# Fitting a minibinder to a viral recombinase domain

A protein surface that mixes oily side chains with charged and polar ones poses a double problem. A binder has to cover the oily patches closely, yet offer partners to the polar groups it takes away from water. Here that surface belongs to a resolvase/invertase-type recombinase catalytic domain-containing protein from Prasinovirus, possibly a single domain of it.

Target: MQSIGEQLTERLEIGLKRYGHGVIVDSDTREWGTPENSWINMAVEEFLDGIIYVVADYIRKGRESEAGMSDLEKRYGPREADDNGLIMFITKNYNDMESPKHKMLLWNLFNMLLSCSRF

Starting minibinder, 92 residues: SQEELVKIFQKFLLENVLKNEKLIDILFALLNGEELDEDSKEYLKQIEEEFGEDVKDKGVSEEDVKKAVDEQIDLLKDDLEEILGKSSKFHN

Folding the sequences together gives this model.
Amino acid sequence: MQSIGEQLTERLEIGLKRYGHGVIVDSDTREWGTPENSWINMAVEEFLDGIIYVVADYIRKGRESEAGMSDLEKRYGPREADDNGLIMFITKNYNDMESPKHKMLLWNLFNMLLSCSRF
Amino acid sequence: SQEELVKIFQKFLLENVLKNEKLIDILFALLNGEELDEDSKEYLKQIEEEFGEDVKDKGVSEEDVKKAVDEQIDLLKDDLEEILGKSSKFHN
Repeated sequence: MQSIGEQLTERLEIGLKRYGHGVIVDSDTREWGTPENSWINMAVEEFLDGIIYVVADYIRKGRESEAGMSDLEKRYGPREADDNGLIMFITKNYNDMESPKHKMLLWNLFNMLLSCSRF
Repeated sequence: SQEELVKIFQKFLLENVLKNEKLIDILFALLNGEELDEDSKEYLKQIEEEFGEDVKDKGVSEEDVKKAVDEQIDLLKDDLEEILGKSSKFHN
């Protein structure tokens, strides 16, 4: 297993190869779609994606083990071509989530998002 | 002023947020229109007492402390609601 430092280095190298340069801190992040020129706005997008991925993992593991899903989550099964509605429903009902691991991950992500909005 | 007291509470809460497991639960309960359970009410009372001690040298009344805490909780609830609304781009 690679260290966190090794993983970060690899992420920076992927960007360097893809764009021809490394991260330039003085760049204007609005060119990448943030509402303001803000690296914190860039981070918020990643935290939101993190929430999506944690909930998606929760759903997948629940489907692999019927005993792992709550009755509410089972009743809302997908009625559309994708699972966006289910992801949103489970996120809004965070308090009912029965997986301690997924709930802890979401707890941290919500705290990071709220910290960004108020500080 | 009341606005300034709320901002002071924001900083106090930020310094303690990682140890505060009940805050997120409370915000979701309020967002969903649910009544707080007794553990959540006790948590808020403890936070009010701790913040009151933190600002006691500023001559802030207990009533003003509670009002600032309540106002900040409402602001955080609104932020959470906005965050969840932004996720609506999952649809089409």

All structures and changes in binding here come from computation, not experiment. Each trial edits the incumbent, the best binder so far, and is judged against it.

## The binder's helices and the loop at position 18

Trial 1 pairs F28L in helix 2 with L80F in helix 4. The starting design cannot be placed reliably on the target, so neither old residue has known contacts. When the pair is modeled, the complex is destabilized. The placement stays uncertain, and neither edit can be singled out.

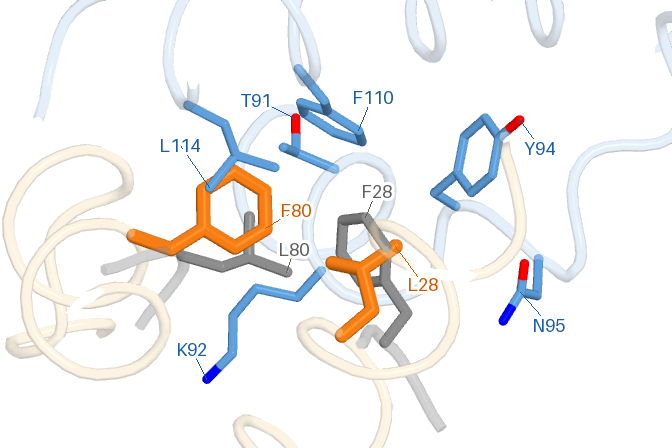
F28L and L80F with target Tyr94, Phe110 and neighbors, showing old side chains in gray, new ones in orange and target residues in blue. Each close-up shows one of several predicted models, with close polar atoms joined by dashes; the discussion ignores those that don't recur across predictions.

Trial 2 makes Q10E in helix 1, where the glutamine has no established partner. This binder is likely on par with the incumbent. The added negative charge brings no dependable docking.

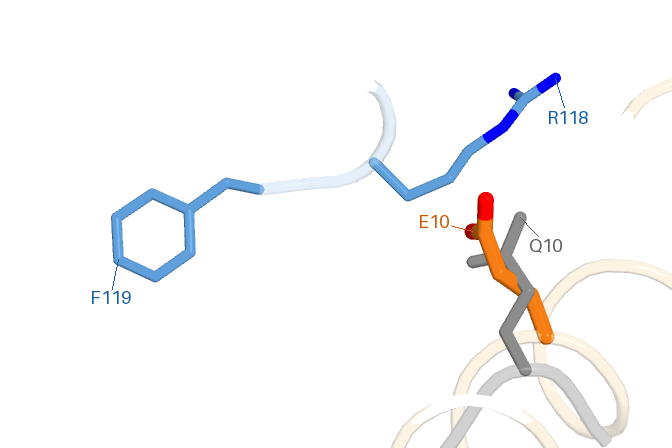
Q10E with target Arg118 and Phe119.

Trial 3 combines K11Q in helix 1 with E21S in helix 2, removing two charges whose contacts are unknown. Incorporating them is predicted to leave affinity about the same, and the binding geometry remains unresolved.

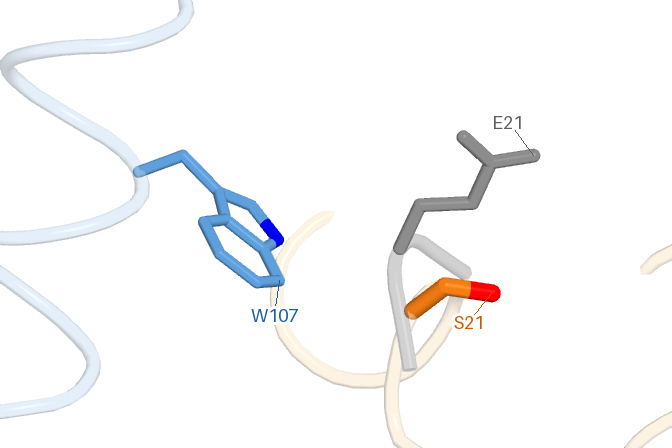
E21S with target Trp107.

Trial 4 takes F28L alone, again with no known partner for the ring. The modeled complex is destabilized, so this edit could account for the loss in trial 1. Leucine offers less surface than phenylalanine, but without a trustworthy placement that explanation is a guess.

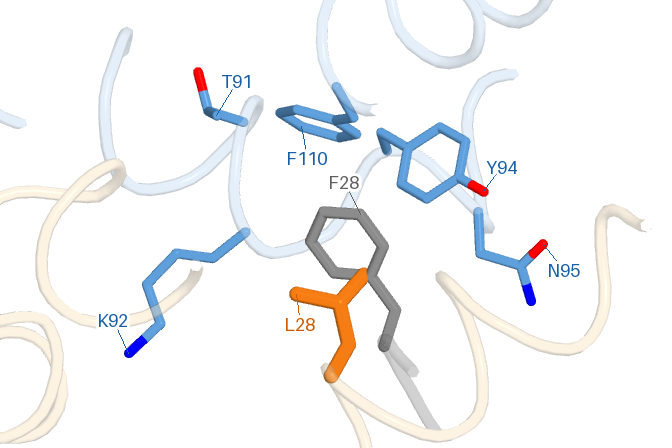
F28L with target Thr91, Lys92, Tyr94, Asn95 and Phe110.

Trial 5 makes L75M in helix 4, replacing a leucine with no assigned contacts. Predicted binding is level with the incumbent's. Met75 does rest against target Arg118 and form a backbone hydrogen bond with it, but visible contacts need not mean a gain, and the edit is dropped.

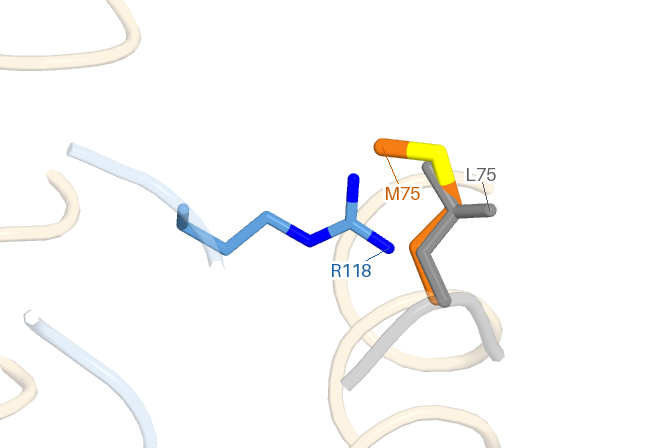
L75M with target Arg118.

Trial 6 puts L18K in the loop after helix 1, where the leucine's partners are unknown. The edit is expected to reduce affinity. No reliable complex emerges, though one possibility is that this position needs a hydrophobic side chain.

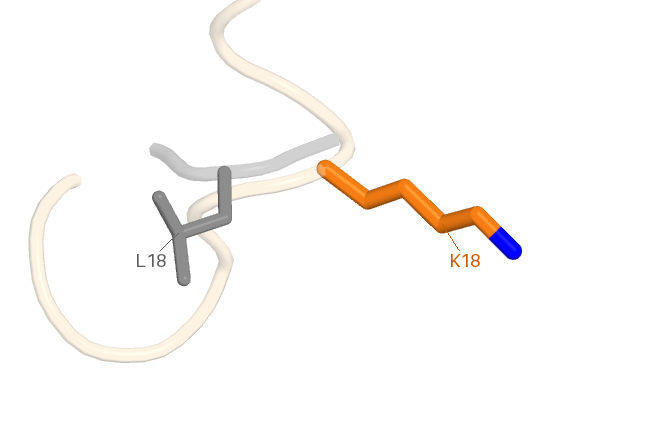
L18K, with the old binder overlaid on the new pose and no target residue near enough to draw.

Trial 7 makes F90T in helix 4, removing a ring with no established contacts. In the model, stability is essentially unaffected, and the docking is still uncertain.

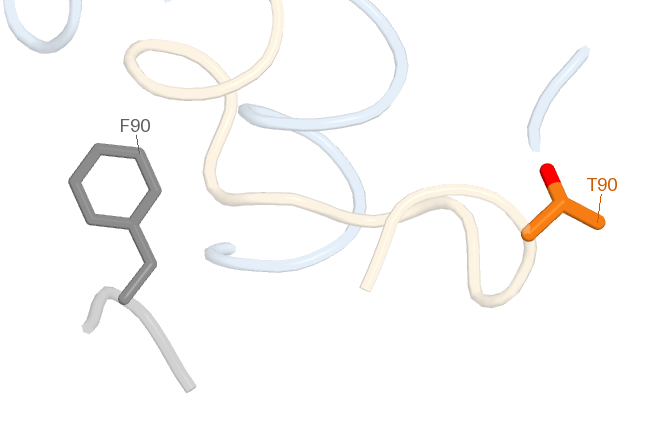
F90T, with the old binder overlaid on the new pose and no target residue within drawing range.

Trial 8 joins F28L to L76G in helix 4, both at positions without known partners. The binder is likely looser than the incumbent and still lacks a dependable placement. Glycine tends to weaken helices, but F28L is already unfavorable alone, so the share of L76G is unclear.

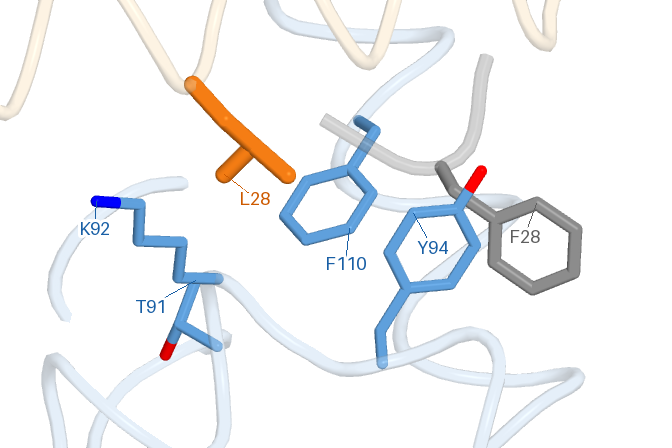
F28L with target Thr91, Lys92, Tyr94 and Phe110, the old binder overlaid on the new pose.

Trial 9 combines L14I in helix 1 with S87I in helix 4, neither old residue having assigned contacts. Incorporating them is predicted to boost affinity, and both are carried forward. The binder now has a defined seat: Ile14 touches target Phe119, while Ile87 nestles among target Leu48, Ile51, Ile52 and Met88. Replacing a small hydroxyl side chain with a branched hydrocarbon plausibly suits that oily patch, although the two edits share the credit.

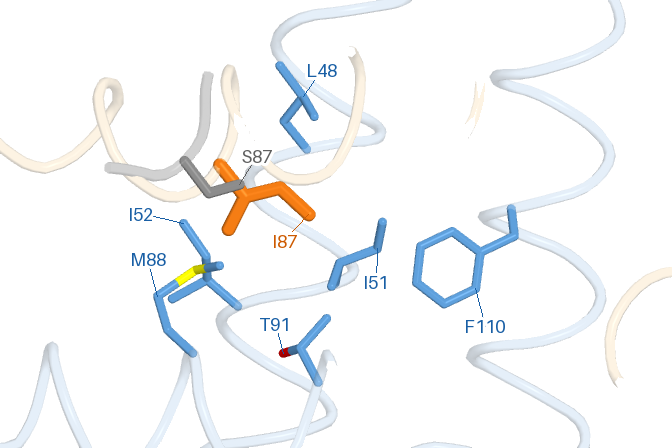
S87I with target Leu48, Ile51, Ile52, Met88, Thr91 and Phe110.

## Polar positions and their neighbors along the interface

Trial 10 makes D25S in helix 2, where the aspartate has a backbone hydrogen bond with target Asn95. When it is modeled, the complex is about as stable as before. Ser25 keeps that bond and adds another to Asn95, perhaps earning little because water already satisfies such groups. The incumbent stays.

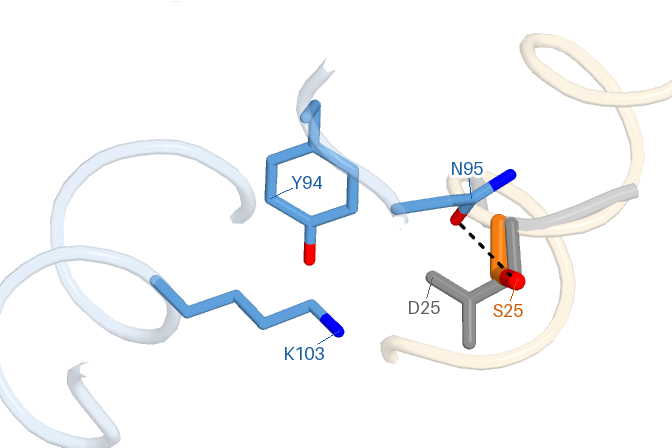
D25S with target Tyr94, Asn95 and Lys103.

Trial 11 pairs Q10K with F90K. Binder Gln10 lies against target Arg118 and Phe119, and binder Phe90 against target Asp49 and Ile52. The variant is likely tighter and becomes the incumbent.

Lys90 forms salt bridges with target Glu45 and Asp49 while lying along Leu48 and Ile52. Lysine seems suited to this boundary, with a hydrocarbon stem for the oily residues and a positive tip for the acids. Lys10 keeps the contact with target Phe119 but brings a like charge near Arg118. Elsewhere, binder Leu13 reaches target Phe119 and binder His91 meets target Asn84. The salt bridges are the more appealing explanation, but neither edit is tested alone.

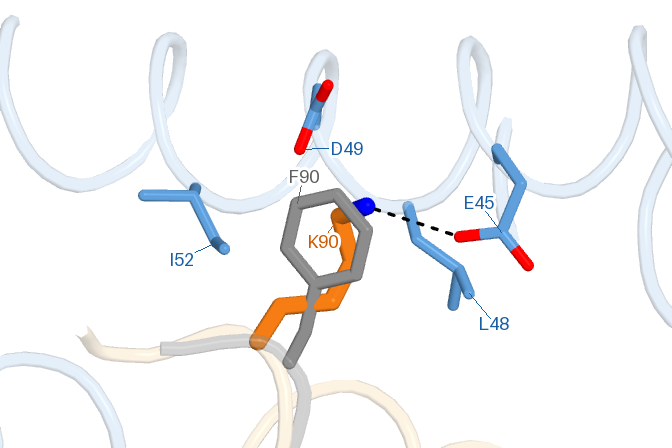
F90K with target Glu45, Leu48, Asp49 and Ile52.

Trial 12 applies D25S to this incumbent, whose Asp25 still has its backbone hydrogen bond with target Asn95. Predicted affinity rises, and the serine is kept. The extra bond to Asn95 reappears, now accompanied by a hydrogen bond from binder Glu21 to target Tyr94. Serine may let helix 2 settle more favorably in this background, which suggests that an edit's value depends on the surrounding sequence.

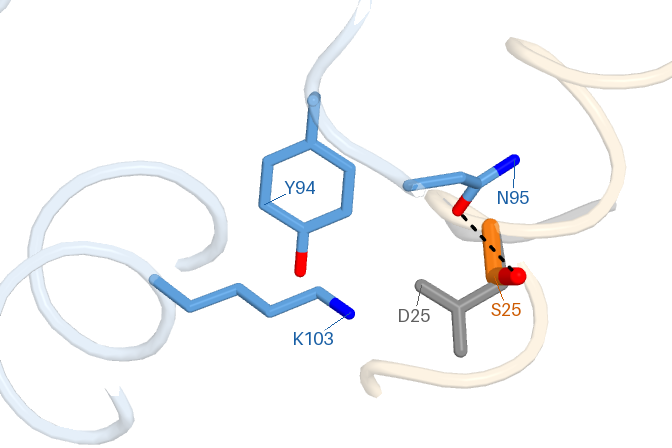
D25S with target Tyr94, Asn95 and Lys103.

Trial 13 combines S25G and F28P. Binder Ser25 hydrogen-bonds to target Asn95, and binder Phe28 sits against target Lys92, Tyr94 and Phe110. The modeled complex is greatly destabilized, and the binder loses its defined placement. The edits remove a hydroxyl and an aromatic ring while putting two poor helix formers close together, so both the contacts and helix 2 itself probably suffer. Their separate effects are unknown.

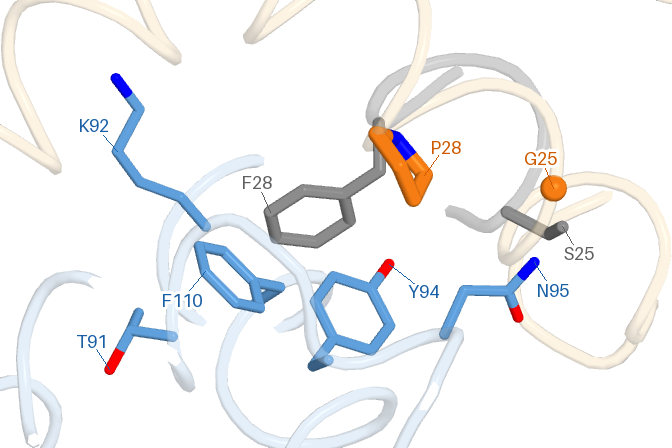
F28P and S25G with target Thr91, Lys92, Tyr94, Asn95 and Phe110.

## The binder's loops and flanking helices

Trial 14 makes L18F. The loop leucine touches target Phe119 and has a backbone hydrogen bond with target Asn111. The binder is likely tighter, and the edit is retained. Phe18 preserves both interactions and spreads across target Asn111, Leu114 and Ser115, while binder Asn20 gains a backbone hydrogen bond with Asn111. A broad nonpolar ring appears to fill this space better, consistent with the earlier predicted loss for lysine.

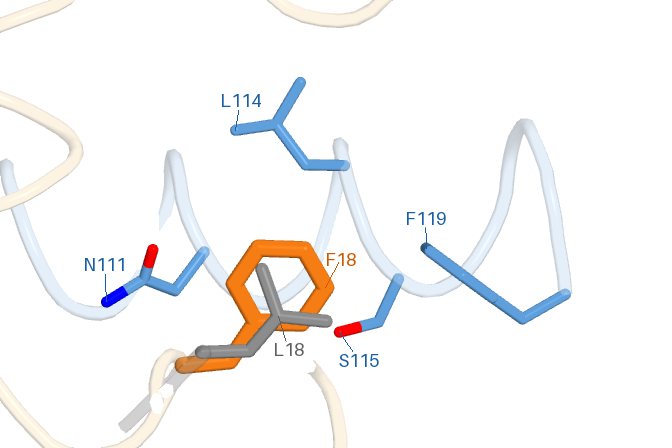
L18F with target Asn111, Leu114, Ser115 and Phe119.

Trial 15 makes Q72G in helix 4, where the glutamine has no lasting contact with the target. Incorporating it is expected to reduce affinity. Gly72 makes no lasting contact either, yet binder Leu13 and Phe18 lose touch with target Phe119, and binder Asn20 loses its bond to target Asn111. Glycine may loosen the helical scaffold that positions them.

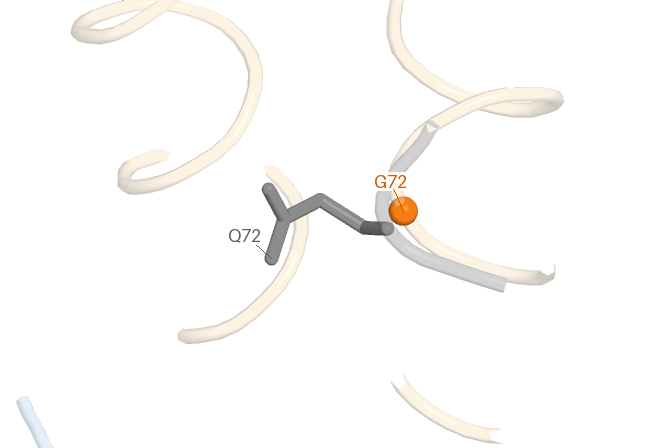
Q72G, with no target residue close enough to draw.

Trial 16 makes H91D in the terminal loop, where the histidine touches target Ile52 and Asn84. When it is modeled, stability barely changes, and the edit is not adopted. Asp91 has no persistent partner, suggesting that the histidine's contacts contribute little.

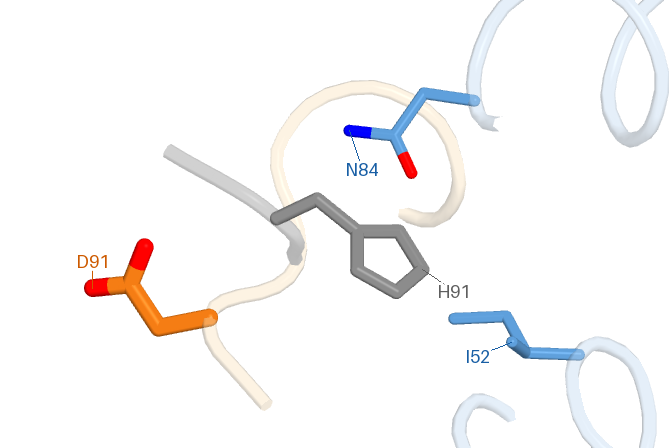
H91D with target Ile52 and Asn84.

Trial 17 pairs I24V in helix 2 with D64E in helix 4. Binder Ile24 touches target Tyr94, Trp107, Phe110 and Asn111, whereas binder Asp64 has no regular partner on the target. The variant is likely tighter, and both edits are kept. Val24 retains the three aromatic contacts but leaves Asn111, and binder Leu27 now reaches target Leu114. Glu64 also lacks a regular partner. The smaller valine may allow a closer fit, or glutamate may steady its helix, and this trial cannot separate the two.

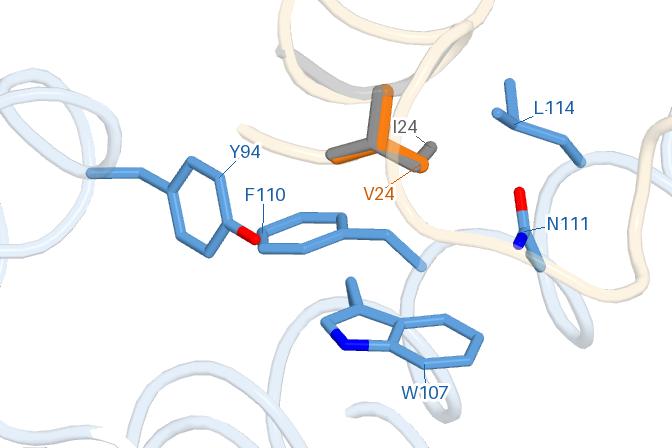
I24V with target Tyr94, Trp107, Phe110, Asn111 and Leu114.

## The assembled interface

The best design is the one from trial 17, carrying Q10K, L14I, L18F, I24V, D25S, D64E, S87I and F90K. It has a confidently modeled interface and is predicted to bind far better than the start.

Final minibinder: SQEELVKIFKKFLIENVFKNEKLVSILFALLNGEELDEDSKEYLKQIEEEFGEDVKDKGVSEEEVKKAVDEQIDLLKDDLEEILGKISKKHN

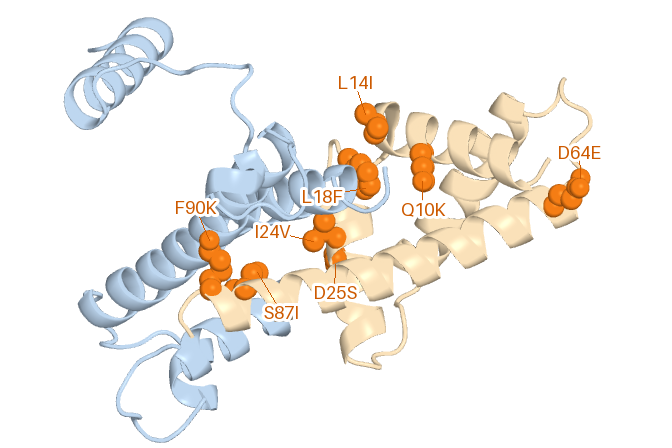
The whole final complex, with the target in pale blue, the binder in pale orange and side chains that differ from the start as orange spheres.

## What this target wants

The predictions favor hydrophobic coverage of three patches. Binder Leu13, Ile14 and the large ring of Phe18 gather around target Phe119, joined by Lys10, which in the final model hydrogen-bonds to the backbone of target Arg118. Compact Val24 and aromatic Phe28 meet target Tyr94 and Phe110, with binder Leu80, Ile83 and Leu84 also covering Phe110. Branched Ile87 occupies the patch formed by target Leu48, Ile51, Ile52 and Met88.

Around these patches, the models favor matched polar groups: a long positive side chain at binder position 90 for target Glu45 and Asp49, and a small hydroxyl at 25 for target Asn95. The unedited binder residues Glu21 and Asp79 add a hydrogen bond to target Tyr94 and a salt bridge to target Arg118, respectively.

The predictions disfavor shrinking binder Phe28, putting lysine at position 18, and introducing glycine or proline into the helices, even at a position such as 72 that has no lasting contact with the target.